# Editing a minibinder against a MarR family regulator

The target was a MarR family DNA-binding transcriptional regulator from Lachnospiraceae.

Target sequence: MDQKHNVNDITSVGNFISLFYRNGVTNLSHEFAKYDIGYGQIQFLVKLYLQDGLKHDDLTKVVHVDKATTTRAIGKLSDNGYVDVKQDSEDKRIYRVYLTEKAMEIREEVLAIVTSWEDQLLGALTEEESKTLFDLCNKVAIFNQWIEPSSKDNGLT

Starting binder: SKLLAAARLVKRYYDYQGQPEPLLKFFVEFARKAKAQGDTETFRALQRAIREYAAKHGLSIEDYRDVQ

A model of the two together, with the target as the first chain:
């Protein structure tokens, strides 16, 4: 149930995180309904648009979810014709996920929907403030061992 | 446009990865698509991004004459 919040009700970073998440679920689910793409599938599709043919295990790592969640999301994307799951030709224990032509036909639309939501979310921030927010989120996630440091981080003090 | 919005997402990703070469390839692909669609404003914006990004990172764009 969506609930309206006043500024005085937001007392922690965790409350802001919950608000941002629920806004994303509501907005992106609405935008993607016409493609029969659920909220839980969007991150996988975006990662594949950036790097096609990722291993199933690598998708689980980069989306930062459990294997069962990955299997269900990729299964739904496959059922709807957006991806093909194929055994690796050299190691049959490895499965790779490839975009179909159907997925490629909507690539720019999918990426634009996600970007437009993020632009609206961060609309009050300057470009520099938005970069700082992203860097601080990464710092928190790295400290908690949810993600690994990127090679770009070597330039930080 | 959809192409410019898509380009922003790809740029954010590869800038944080520190990998300028894949980003240039996406910009070129999107510029070719804008040109084919007759979207001159988007095409010119991507041409500028290609030149600026390639110059910033020391990348050659001689193979991409159609989008220079």
């Amino acid at each position: 149930m969506d609930q309206k919040h006043n500024v005085n009700d937001i007392t922690s970073v965790g409350n802001f995180i919950s608000l941002f998440y629920r806004n994303g679920v509501t907005n992106l689910s609405h935008e993607f309904a016409k493609y029969d793409i659920g909220y839980g599938q969007i991150q996988f599709l975006v990662k594949l648009y950036l790097q096609d043919g990722l291993k199933h295990d690598d998708l689980t790592k980069v989306v930062h979810v459990d294997k069962a969640t990955t299997t269900r999301a990729i299964g739904k994307l496959s059922d709807n014709g957006y991806v093909d799951v194929k055994q690796d030709s050299e190691d049959k224990r490895i499965y790779r996920v490839y975009l179909t032509e159907k997925a490629m036909e909507i690539r720019e639309e999918v990426l634009a929907i996600v970007t437009s939501w993020e632009d609206q979310l961060l609309g009050a921030l300057t470009e520099e403030e938005s970069k700082t927010l992203f860097d601080l989120c990464n710092k928190v996630a790295i400290f908690n061992q949810w993600i690994e440091p990127s090679s770009k981080d070597n330039g930080l003090t | 446009s959809k192409l410019l919005a898509a380009a922003r997402l790809v740029k954010r990703y590869y800038d944080y990865q520190g990998q300028p070469e894949p980003l240039l390839k996406f910009f070129v692909e999107f510029a070719r698509k804008a040109k084919a669609q007759g979207d001159t404003e988007t095409f010119r914006a991507l041409q500028r991004a290609i030149r600026e990004y390639a110059a910033k990172h020391g990348l050659s764009i001689e193979d991409y004459r159609d989008v220079q």

All structures and binding effects described here are computed predictions, not experimental findings.

## A6L

A6L likely made the binder far looser than the starting design, which served as the reference, or best design so far. In the binder's first helix, A6 had rested against target E108 and L111. With leucine there, the candidate could not be placed reliably on the target, suggesting too little room for the larger side chain. The edit was dropped.

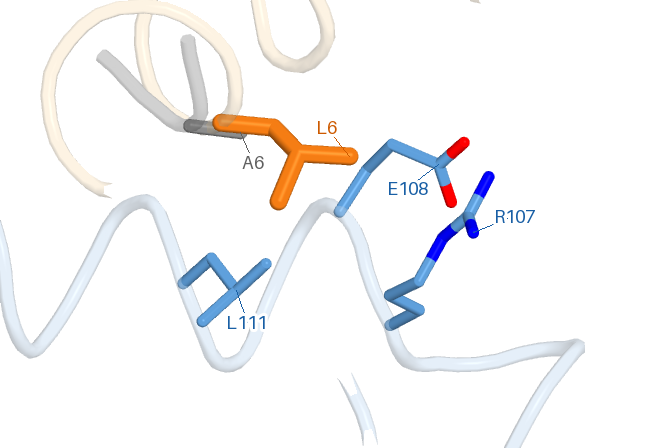
A6L beside target R107, E108 and L111, with the old side chain in gray, the new one in orange and target residues in blue. Dashes in these pictures mark polar contacts in a single prediction; only those that persist from model to model count as bonds in the text.

## Y13W and K33Y

Y13W and K33Y together made predicted binding much weaker. Binder Y13 had lain against target L50, while K33, in the second helix, had formed a salt bridge with target E108. No dependable binding mode emerged, possibly because of the larger ring, the lost charge or both. Neither edit was kept.

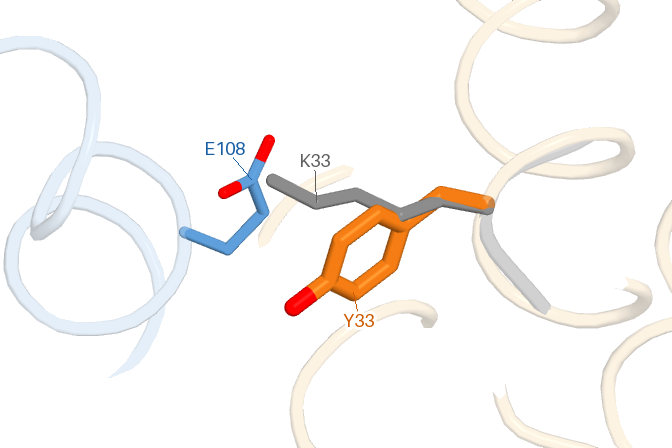
K33Y near target E108, with the candidate laid onto the reference's pose.

## L9P and E29Q

With L9P and E29Q in place, the modelled binder appeared to fall far short of the reference. Binder L9 had touched target L111 and V114, and binder E29 had paired with target R107. The candidate had no well-defined position and was discarded. Proline may have disrupted the helix, though glutamine also removed the charge needed for the salt bridge.

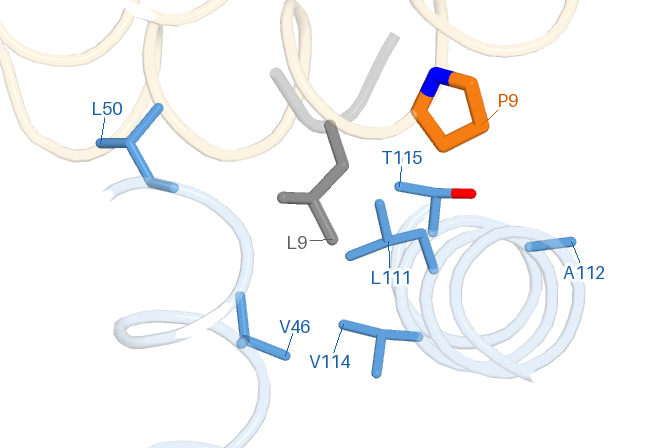
L9P among target V46, L50, L111, V114 and T115.

## Y16R

For Y16R, predicted affinity went up. Arginine lay against target F134, as tyrosine had, so the contacts did not explain the gain. An attraction between its positive charge and the aromatic ring was one possibility. This candidate became the reference.

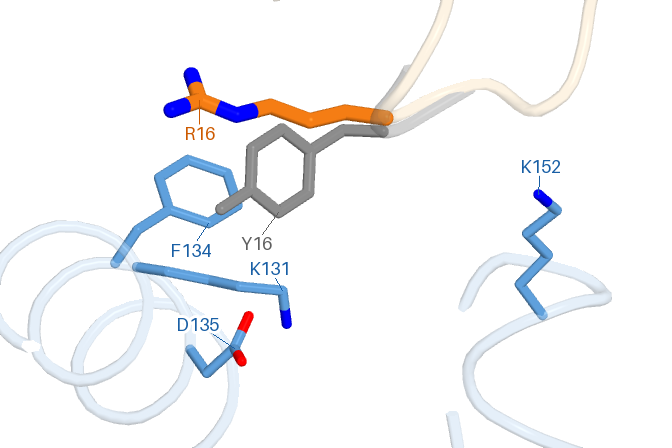
Y16R with target K131, F134, D135 and K152.

## R8E and F30I

R8E and F30I likely loosened binding greatly. Binder R8 had formed a salt bridge with target D119, and binder F30 had leaned on target E108; afterward, the binder's placement was uncertain. Repulsion between the new glutamate and target D119 was plausible, but could not be separated from the loss of the ring. The reference stood.

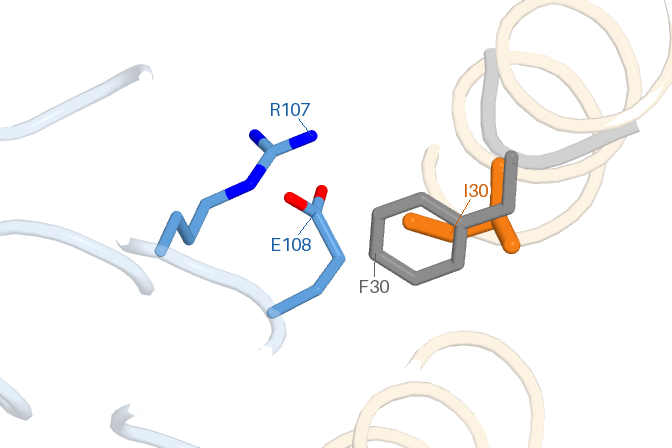
F30I beside target R107 and E108.

## R8A and V10K

R8A with V10K weakened computed binding sharply. Alanine could not preserve the bridge to target D119, and lysine introduced a charge where binder V10 had met the hydrophobic target L50. Either might explain why no convincing complex was found. Both edits were set aside.

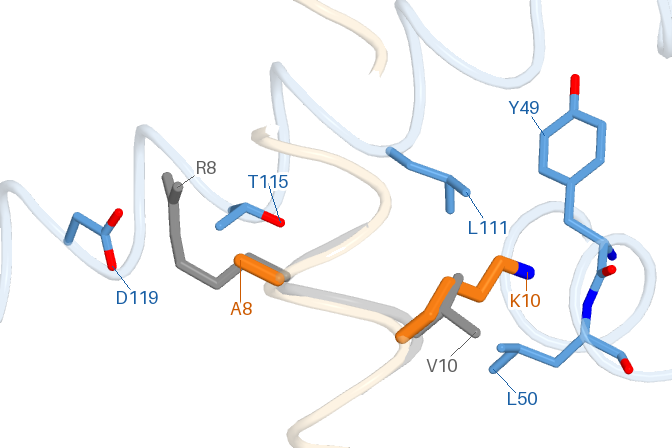
V10K and R8A, laid onto the reference's pose, with target Y49, L50, L111, T115 and D119.

## K2P and L9Y

Carrying K2P and L9Y, the binder was predicted to outbind the reference. Binder Y9 retained leucine's contacts with target L111, V114 and T115 and extended to V46 and L50, while binder V10 lost touch with target L50. The ring seemed to cover this mostly hydrophobic patch more fully.

Binder P2 sat against target E108 and E109, giving up lysine's salt bridge to E109 and its contact with target A112. Proline is generally tolerated at the start of a helix. Neither edit could be credited alone, and both entered the reference.

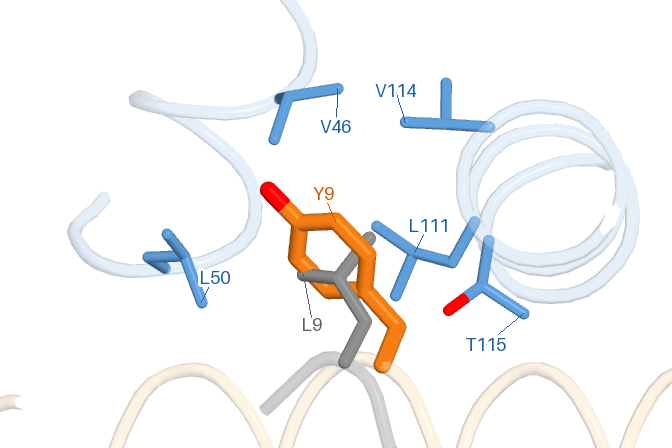
L9Y among target V46, L50, L111, V114 and T115.

## A5N and Q17S

Predicted affinity went down with A5N and Q17S. Binder N5 kept alanine's contact with target A112, reached T115 and hydrogen-bonded to S116. Binder S17 lost glutamine's glancing contact with target D153 and N154. Asparagine's bulk or its poor helix-forming tendency may have outweighed the added bond, though the edits were not separated. The pair was dropped.

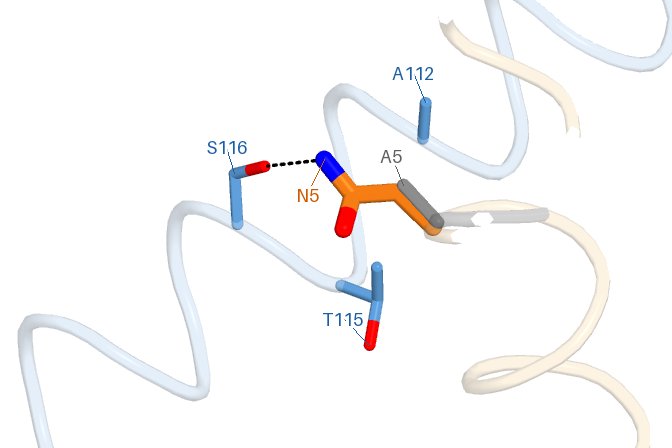
A5N beside target A112, T115 and S116.

## R12S and Y13D

R12S and Y13D were expected to give a far looser binder. Serine lost the hydrogen bond from binder R12 to target T115, along with salt bridges to target E118 and D119. Binder D13 still met target L50, but set a charge against a nonpolar side chain. Both changes plausibly hurt.

Elsewhere, binder A5 gained a backbone hydrogen bond to target T115, while binder Y9 parted from that residue and binder P2 left target E108 and E109. The reference was unchanged.

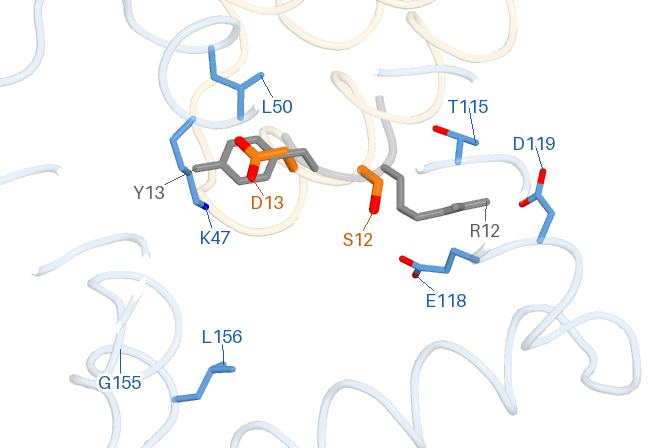
Y13D and R12S with target K47, L50, T115, E118 and D119.

## A6S and F26H

A6S and F26H made modelled binding much weaker. Binder S6 stayed against target E108 and L111 and added a hydrogen bond to the E108 backbone. Binder H26 settled on target L50, which phenylalanine had only grazed.

However, binder P2 lost target E109, binder Y9 lost target T115, and binder R12 lost its bridge to target E118. The more polar side chains may have shifted the binder at the expense of existing contacts. Neither was retained.

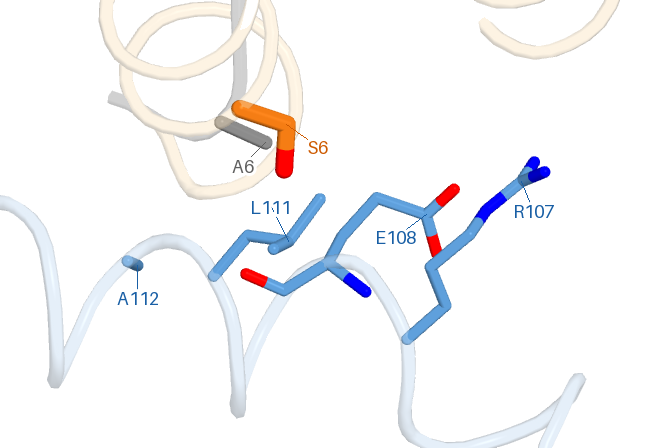
A6S beside target R107, E108, L111 and A112.

## Y13L

With Y13L in place, the binder was predicted to underperform the reference. Leucine still touched target L50, but binder Y9 no longer did, and the bridge from binder R12 to target E118 disappeared. Tyrosine perhaps helped position its neighbors in a way that hydrophobicity alone could not. Binder Y13 stayed.

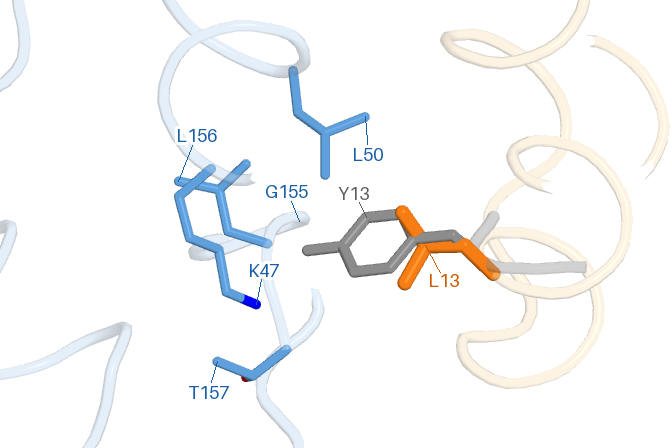
Y13L with target K47, L50 and G155 to T157.

## L23G

L23G raised the computed affinity. Neither leucine nor glycine at this second-helix position made a lasting contact with the target, so the interface offered no explanation. The candidate became the reference.

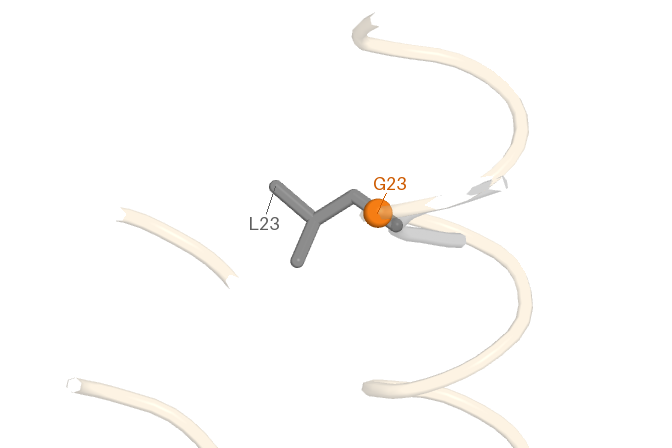
L23G, with no target residue close enough to be drawn.

## P2V and Q17A

P2V and Q17A likely left the binder neither appreciably tighter nor looser. Valine met target E108 and E109 as proline had, and alanine removed only a faint contact with target K152 and D153. Little changed at the interface, and the reference was retained.

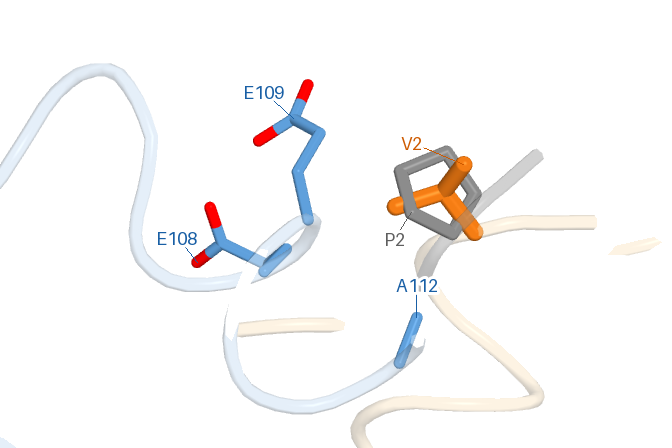
P2V beside target E108, E109 and A112.

## P2L

P2L made little difference to predicted binding. Leucine kept the contact with target E109 but not with E108, suggesting that this end of the helix accepted several nonpolar shapes. Proline remained in the reference.

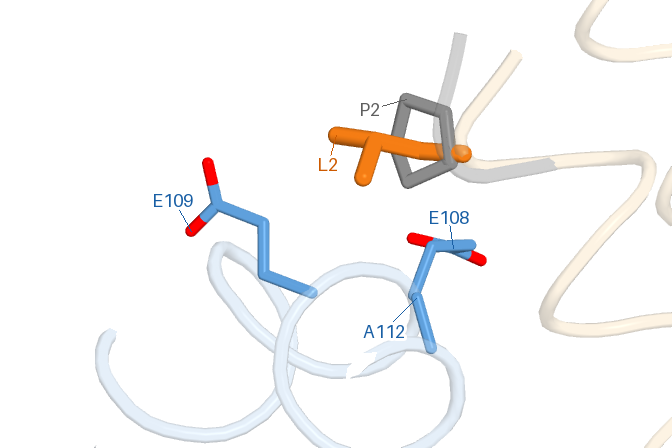
P2L beside target E108, E109 and A112.

## G18K and Q19Y

With G18K and Q19Y in its loop, the modelled binder appeared roughly to match the reference. Lysine brushed target S151, K152 and D153, where glycine had made no stable contact, while tyrosine gave up glutamine's contact with target K152. Binder F26 gained target R107, but target E118 lost its packing with binder R12 and its bridge to binder R16. These changes may have offset one another, and the edits were not adopted.

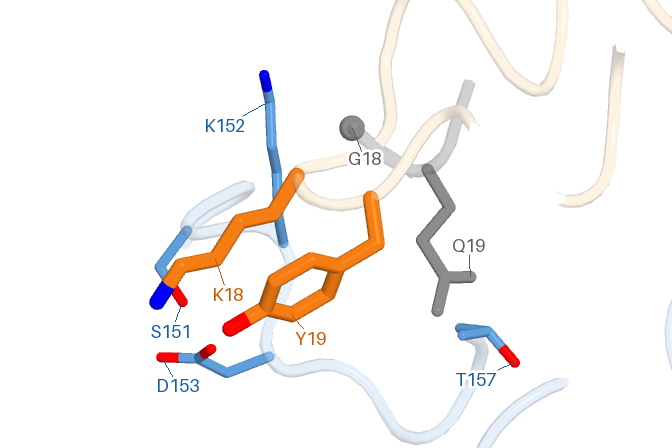
G18K and Q19Y near target S151, K152, D153 and T157, with the reference laid onto the candidate's pose.

## A5G and F27L

For A5G with F27L, predicted affinity rose. Binder A5 had rested on target A112, whereas glycine only skimmed target L111, A112 and T115. Binder position 27 had no persistent target contact before or after. Removing the methyl group may have eased the first helix's fit, but an indirect effect of F27L was also possible. Both edits joined the reference.

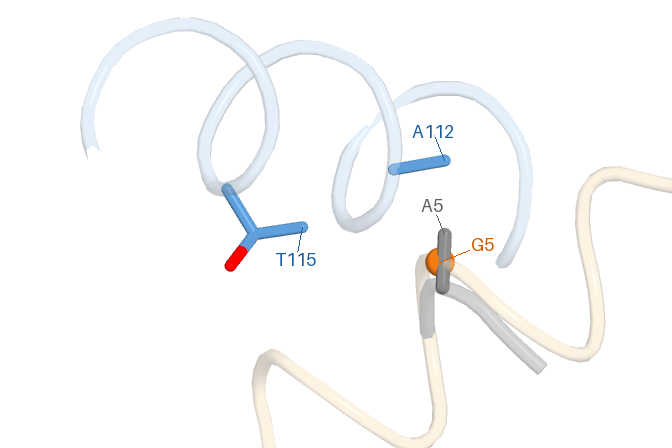
A5G beside target A112 and T115.

## R12S and Y14R

R12S and Y14R likely produced a much looser binder. Serine forfeited arginine's hydrogen bond to target T115, contact with E118 and bridge to D119. Binder R14 replaced tyrosine's packing against target L50 with a hydrogen bond to that residue's backbone. Target T115 gained a backbone hydrogen bond with binder G5 but lost binder Y9.

This second large setback involving R12S suggested that the arginine mattered, although it was never replaced alone. The candidate was discarded.

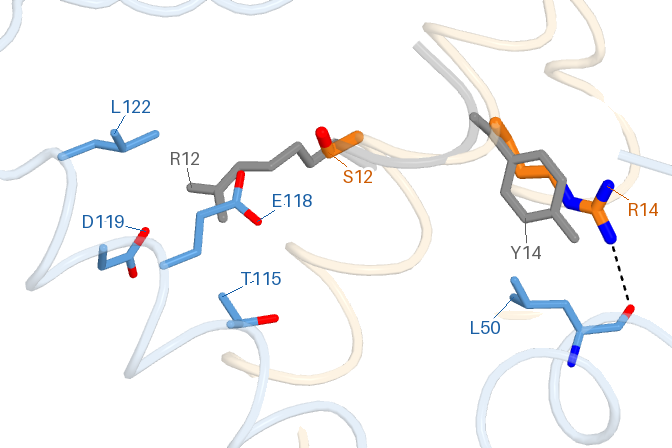
R12S and Y14R with target L50, T115, E118, D119 and L122.

## G5I

G5I made predicted binding weaker. Isoleucine pressed on target A112 and T115, which glycine had scarcely reached, and binder Y14 gained a hydrogen bond to the target L50 backbone. Yet binder Y9 lost target V114, and target E118 lost its packing with binder R12 and its bridge to binder R16. As with asparagine here, extra bulk may have disturbed the seating of the helix. Glycine was kept.

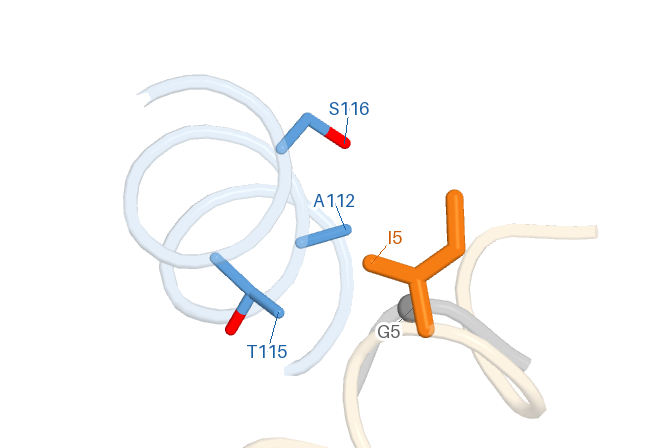
G5I beside target A112, T115 and S116.

## The resulting design and the target's preferences

The best design combined K2P, A5G, L9Y, Y16R, L23G and F27L. It was predicted to bind far better than the starting design, with a confidently modelled interface.

Final binder: SPLLGAARYVKRYYDRQGQPEPGLKFLVEFARKAKAQGDTETFRALQRAIREYAAKHGLSIEDYRDVQ

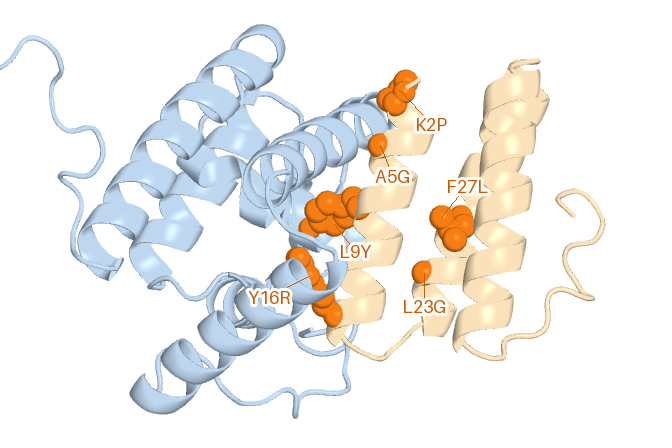
The final complex, with the target in pale blue, the binder in pale orange and side chains that differ from the start as orange spheres.

The predictions favored an interface carried mainly by the binder's first helix. Binder Y9 covered target V46, L50, L111, V114 and T115, while the aromatic binder residues Y13, Y14 and F26 gathered around target L50. Arginines suited the adjoining acidic surface: binder R8 and R12 paired with target D119, and binder R16 paired with target E118 while touching F134. From the second helix, binder E29 bridged to target R107 and binder K33 to target E108, against which binder L3 and F30 also lay.

Small residues were favored at binder positions 5 and 6, glycine and alanine respectively, whereas position 2 accepted proline, valine or leucine. Glycine was preferred to leucine at position 23, for no evident reason. The predictions argued against bulk at 5 or 6 and against replacing Y13. Less certainly, because the edits came in pairs, they also discouraged removing R8 or R12, placing proline in the middle of the first helix, and setting polar or charged side chains against target L50 and L111.